A nanobody against a histidine kinase/HSP90-like ATPase domain

The nanobody covers a patch near the C-terminal end of its target, a histidine kinase/HSP90-like ATPase domain-containing protein from Planctomycetota. Here a loop leads into a short, alanine-rich helix, and the chain then turns into a strand carrying basic side chains. All the structures and outcomes that follow are model predictions, and none has been tested in the laboratory.

Target sequence: MSHHWIDPKACQSLAILVETVSCALLTQHSSPICVEVDVEPELPVPGDGEKIADLVRNMVGQAIEHMGSKGGELMITAVDSATGVELEIADSGPALEERHTTIPFAAAALGAKVRWQNCPQGGVAATVAFRPQAGASRMAA

Starting nanobody: QVQLVESGGGLVQAGGSLRLSCAASGFTFDDALMAWYRQAPGKEREWVAAIYVEDGGTKYADSVKGRFTISRDNAKNTVYLQMNSLKPEDTAVYYCYVQAEDFYWGQGTQVTVSA

Co-folded model of the target and the binder:
Amino acid sequence: MSHHWIDPKACQSLAILVETVSCALLTQHSSPICVEVDVEPELPVPGDGEKIADLVRNMVGQAIEHMGSKGGELMITAVDSATGVELEIADSGPALEERHTTIPFAAAALGAKVRWQNCPQGGVAATVAFRPQAGASRMAA
Amino acid sequence: QVQLVESGGGLVQAGGSLRLSCAASGFTFDDALMAWYRQAPGKEREWVAAIYVEDGGTKYADSVKGRFTISRDNAKNTVYLQMNSLKPEDTAVYYCYVQAEDFYWGQGTQVTVSA
């Protein structure tokens, strides 16, 4: 098989892509981090998979770094709406005022919007809004 | 309130150079990611280059790496795209883009590279 045929599940499912990237980062991390991924298995990767993997790697990497050696909790969710897919990466680390966040270059490459917000119960949520995919007929309620 | 005004486009022969400018106003410049995109006739808009305004870090699309340079002048709130060794396939409308608290596009400037 050519390099083009790698892993159709990783190329097709946002849930699998997020799980794979996050797991790879966590195997290199020594702090205790509990990860939960709550993304519909059928939700397609909303654009170029390599660029989205780079984006997720950067965003999850930032969250892991901010939680530090103490570790914590990481919660990843996504919704498919009329305006496109939104991915949320929430960590239990310090408030935004105590961290430096960086918009990844992959966000520019994808035309994706990235925002950070303090969570009401502590920690920070990063939200990535992907551009609507051409010809997509799926609508969020 | 936010305005992005591109300039510097035009007609140039292959192998030539152009410098695009994007003058920006109406946002806090120090946390912004600014970028250039381009759209050729009949094609989707594609990313070309990006720069972090605060620290000057840059990244380029593979198709322009080594030929194009993105830079900024924070005193003038301006981002530049120096385009060298231009090829006919670089012909497109070039758009300035900023991502800060919100996202904005310029109206675009035409670059045409003749053989």

Numbering runs sequentially along each chain, without an antibody scheme. At the outset, nanobody L33, A50, Y52, K59 and Q99 gather around target I103 in the loop and F105 in the helix. Framework residues Y37 and W47 meet the helix at target A108 and A109. From CDR3, F103 lies against target K113, and D102 forms a salt bridge with target R115. Each mutation is in the nanobody, and each mutant is built on the best design so far and compared with it.

1. Q99L with E101G comes out far behind in the prediction. In CDR3, Q99 rests on target I103, while E101 only grazes target R115. Leucine removes an amide, and glycine removes a charge and loosens the backbone. The mutant has no reliably placed complex, so its new contacts are unknown and either change could be responsible.

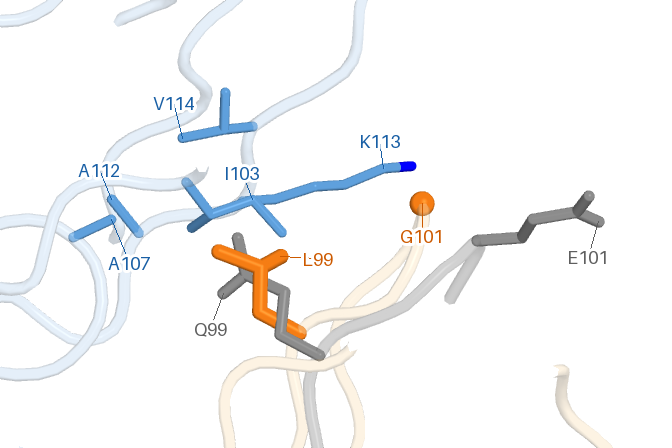
Q99L and E101G near target I103, A107 and A112 to V114, with old side chains in gray, new ones in orange and target residues in blue. These views use one predicted model apiece and draw its polar contacts as dashes; the text follows the consensus of the predictions, so the two can differ.

2. K59V with F103D sends computed binding sharply down. K59 in CDR2 lies against target F105, and valine may be too short to replace that contact. Aspartate at nanobody 103 might seem a good partner for target K113, but it gives up the ring that packs there. The model finds no convincing pose, and no sign of a salt bridge can be drawn from it.

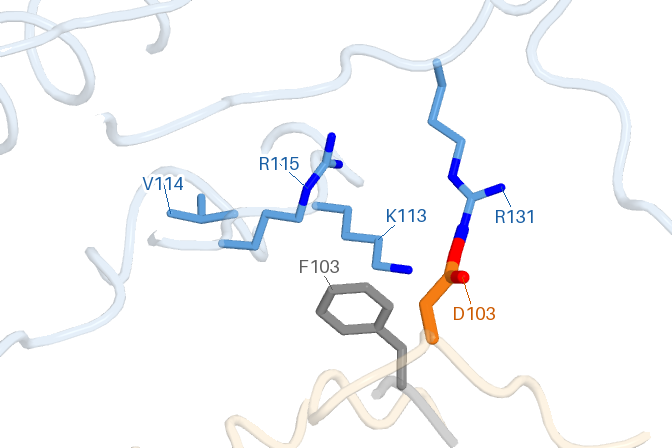
Nanobody F103D beside target K113, V114, R115 and R131.

3. Y52I, K59W and E101W together rank much lower. Y52 in CDR2 packs on target T102, I103 and F105 and hydrogen-bonds to the backbone of the latter two. Isoleucine has no polar side-chain group, while the tryptophans add bulk near target F105 and R115. Lost bonding or crowding could be the cause, but the docking is too uncertain to tell.

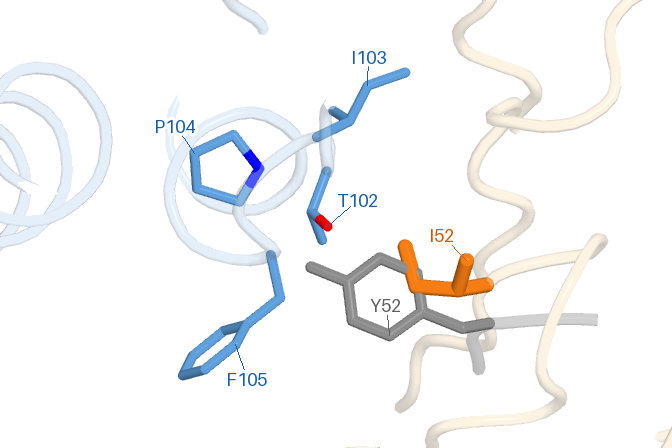
Y52I beside target T102, I103, P104 and F105.

4. The combination of Y52F, E101N and F103M is predicted to diminish binding greatly. Phenylalanine keeps the ring that lies on the target loop and drops only the hydroxyl. However, the CDR3 residues facing target R115 and K113 also change, and no dependable pose emerges, so the loss cannot be pinned on that hydroxyl.

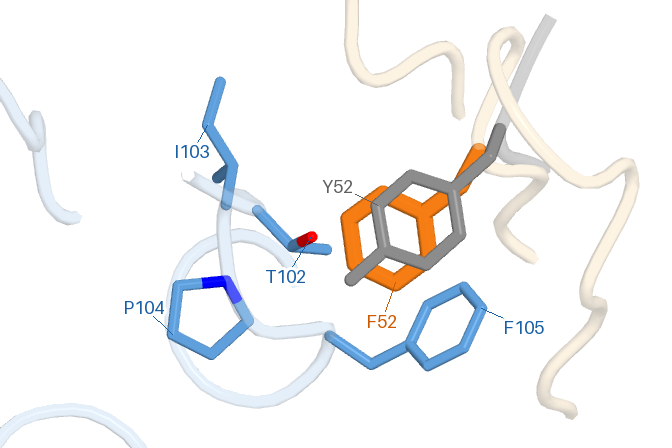
Y52F, laid onto the earlier design's pose, with target T102 to F105.

5. With L33Q and G57A, computed binding falls steeply. L33 in CDR1 sits against target I103 and F105, and G57 in CDR2 just brushes F105. A polar amide is plausibly a poor substitute for leucine between those hydrophobic side chains, though the alanine may contribute too. The model cannot place this mutant with confidence.

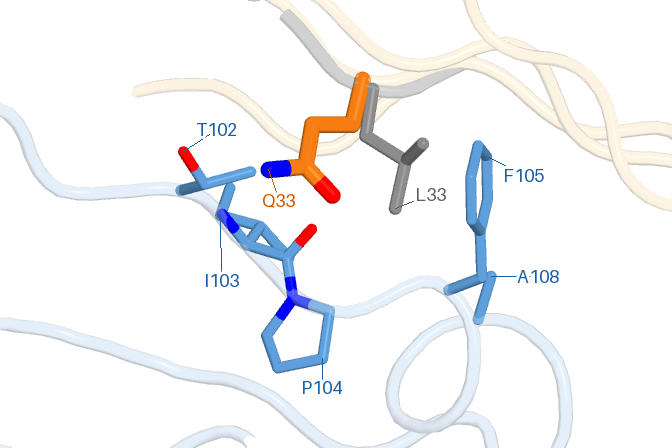
L33Q, overlaid on the earlier pose, near target I103, F105 and A108.

6. A50V, G57S and Y97I leave the mutant far behind in the prediction. A50 in CDR2 packs directly on target F105, where a branched valine may not have room. G57 and the CDR3 residue Y97 make only glancing contact, with target F105 and A112 respectively. Without a trustworthy pose, crowding remains a guess.

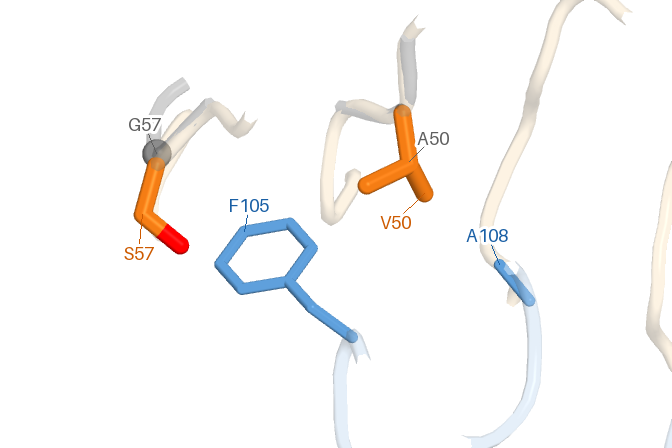
A50V and G57S, laid onto the earlier pose, beside target F105 and A108.

7. L33Y paired with Y52M ranks far lower. Both original residues touch target I103 and F105. Tyrosine demands more space than leucine at 33, and methionine at 52 offers flexible hydrophobic surface with little capacity for hydrogen bonding. Either might disturb their shared site, and the binding geometry is left unresolved.

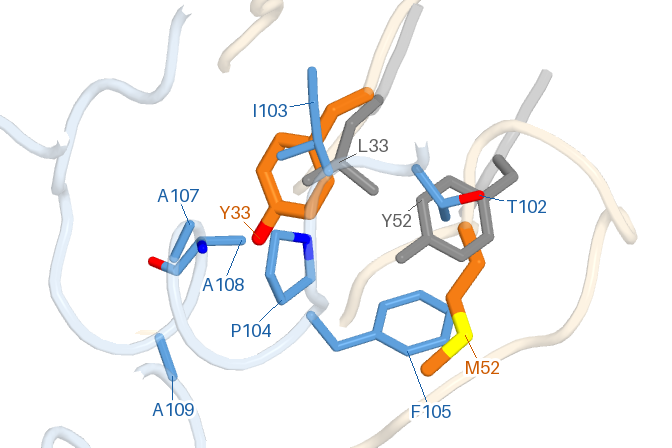
Y52M and L33Y, overlaid on the earlier pose, with target T102 to F105 and A107 to A109.

8. Y52L, G57S and Q99L bring a large drop in computed binding. The leucines replace side chains with polar tips on residues that both touch target I103, and serine adds a hydroxyl at the edge of target F105. Making the contacts around I103 greasier does not help in this combination, which yields no credible complex.

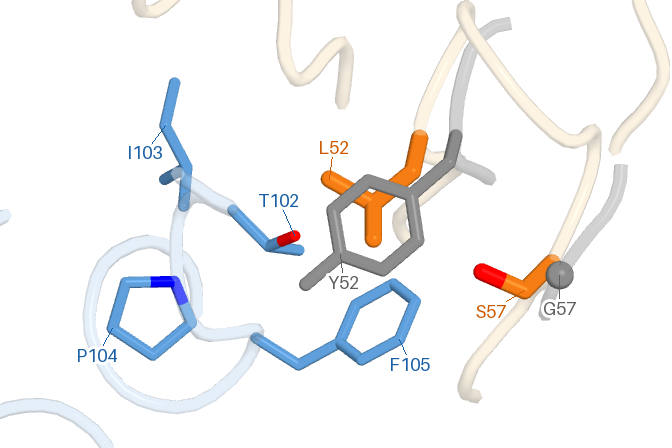
Y52L and G57S beside target T102 to F105.

9. Q99L on its own comes out far behind in the prediction. This one change is enough to lose a well-defined pose, and it could account for the results of mutants 1 and 8. Leucine ought to suit a neighbour like target I103, so the starting contact does not explain the loss. Perhaps the site needs glutamine's amide or its longer, slimmer shape.

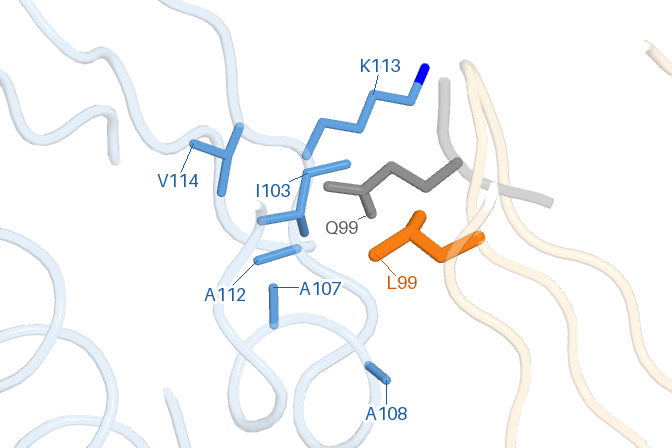
Q99L among target I103, A107, A108 and A112 to V114.

10. A50Y, I51L and Y52L are predicted to diminish binding severely. These consecutive CDR2 residues all face target F105, although I51 scarcely reaches it. A tyrosine could well collide with F105 where alanine fits, and leucine at 52 again lacks a polar tip. No firm pose is available to separate these effects.

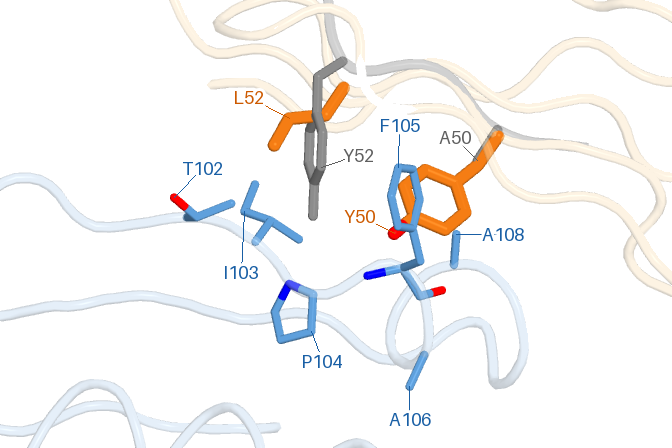
Y52L and A50Y, laid onto the earlier pose, near target T102 to A106 and A108.

11. L33I with F103Y ranks much lower. Both look conservative: isoleucine moves a branch point next to target I103 and F105, and tyrosine adds a hydroxyl to the ring on target K113. Even so, the model no longer settles on a pose. Shape may matter closely at 33, but the contacts do not establish that.

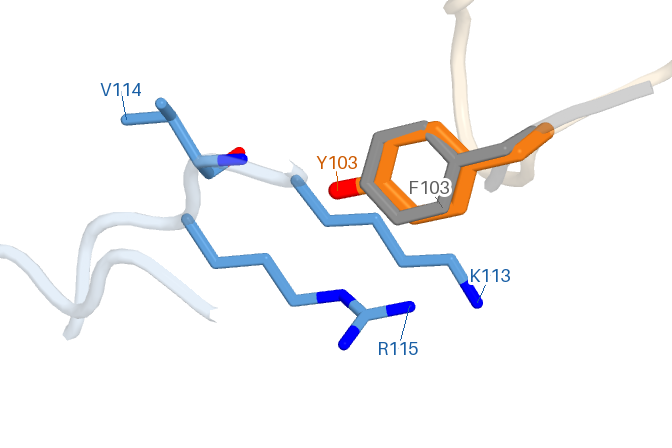
Nanobody F103Y, overlaid on the earlier pose, beside target K113, V114 and R115.

12. G57S with Q99L takes computed binding down, though less drastically than Q99L alone. Serine, at the rim of target F105, may partly offset replacing the glutamine on target I103. The placement is still uncertain, so this is only a hint, and the starting nanobody remains the best design so far.

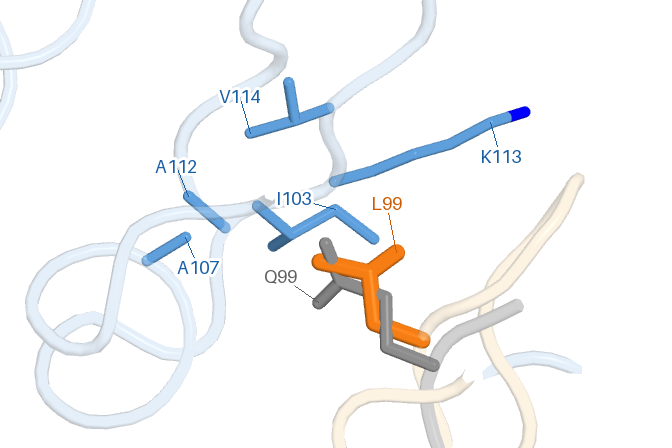
Q99L with target I103, A107 and A112 to V114.

13. Y52Q alone is predicted to boost binding. Glutamine keeps the hydrogen bond to the backbone of target I103 and still packs on F105. It gives up tyrosine's packing on T102 and I103, along with the bond to the F105 backbone. A shorter list of contacts cannot itself explain a gain, but a slim, flexible amide may meet the loop backbone more comfortably than a rigid ring. That would fit the nonpolar replacements tried here, although all of those came with other mutations. This mutant becomes the best design so far.

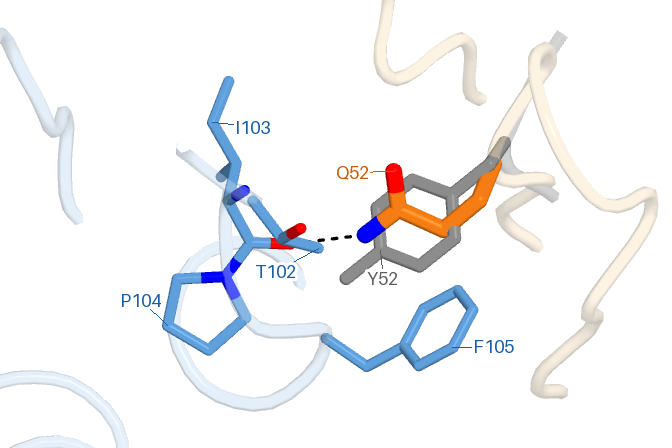
Y52Q beside target T102, I103, P104 and F105.

14. Adding G57S, E101Q and F103W gives a mutant that ranks higher. S57 skims target F105 much as glycine did, and Q101 loses the faint contact with target R115. Nanobody F103, which in the Y52Q design touches both target K113 and R115, becomes a tryptophan that packs on K113 alone. These contacts offer no clear reason for the gain, and no single mutation can take the credit. All three are carried forward.

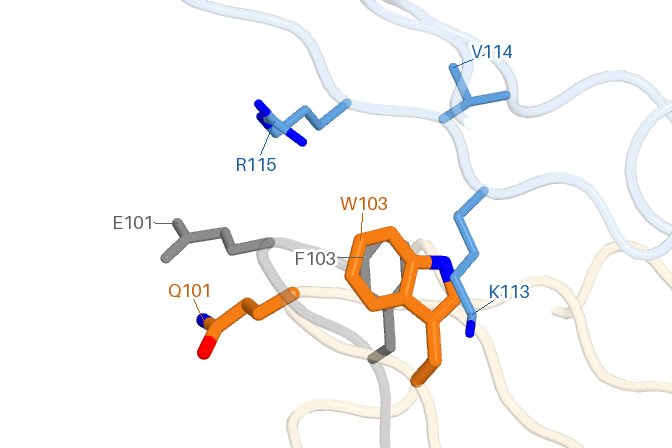
Nanobody F103W and E101Q near target K113, V114 and R115.

15. With Y97H and W103S, computed binding goes up. H97 loses tyrosine's light touch on target A112, while S103, small as it is, still packs on target K113. The unchanged nanobody Q99 gains a hydrogen bond to the backbone of target A112. Smaller neighbours may let it approach the target more closely, though the two mutations are not tested separately. Both are kept.

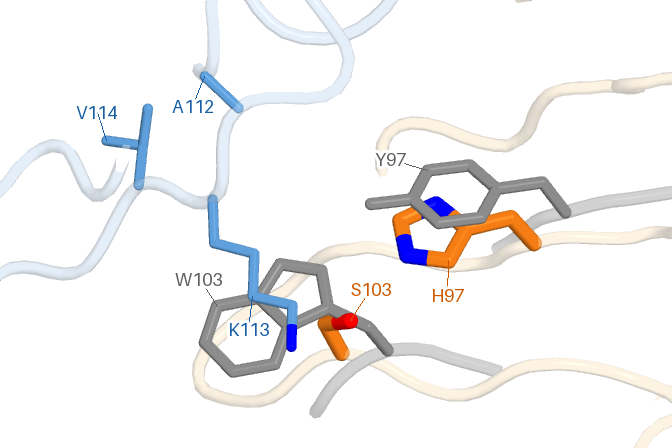
Nanobody W103S and Y97H beside target A112, K113 and V114.

The best design overall is mutant 15, which carries Y52Q, G57S, Y97H, E101Q and F103S relative to the start. It ranks far higher than the starting nanobody, and its predicted interface is confident.

Final nanobody: QVQLVESGGGLVQAGGSLRLSCAASGFTFDDALMAWYRQAPGKEREWVAAIQVEDGSTKYADSVKGRFTISRDNAKNTVYLQMNSLKPEDTAVYYCHVQAQDSYWGQGTQVTVSA

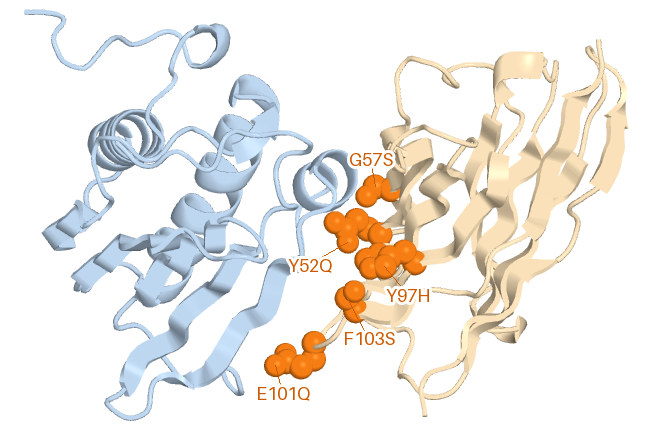
The whole final complex, with the target in pale blue, the nanobody in pale orange and side chains that differ from the start as orange spheres.

The predictions favor a binder that encloses target I103 and F105 with closely fitted side chains. Nanobody L33 touches both, and A50, Q52, S57 and K59 line F105. Framework Y37 and W47 hold the helix at target A108 and A109, with Y37 bonding to the A108 backbone. Leucine at 33, alanine at 50 and lysine at 59 are the safer choices, since every mutant that changes them ranks far lower, although none changes them alone.

Around that hydrophobic centre, the predictions favor polar side chains that can reach the target's backbone, and the firmest evidence is for glutamine at nanobody 52 and 99. Q52 bonds to the backbone of target I103, while nearby nanobody E54 bonds to target H100. Q99 packs on target I103 and K113 and bonds to the backbone of A112 and V114, which a leucine side chain cannot do.

Along the basic strand, a serine at nanobody 103 is enough against target K113, and the starting salt bridge to target R115 is not among the final contacts. The changes to avoid, on these predictions, are leucine at 99 and, less certainly, nonpolar replacements at 52 or extra bulk at 33, 50 and 59 around target F105.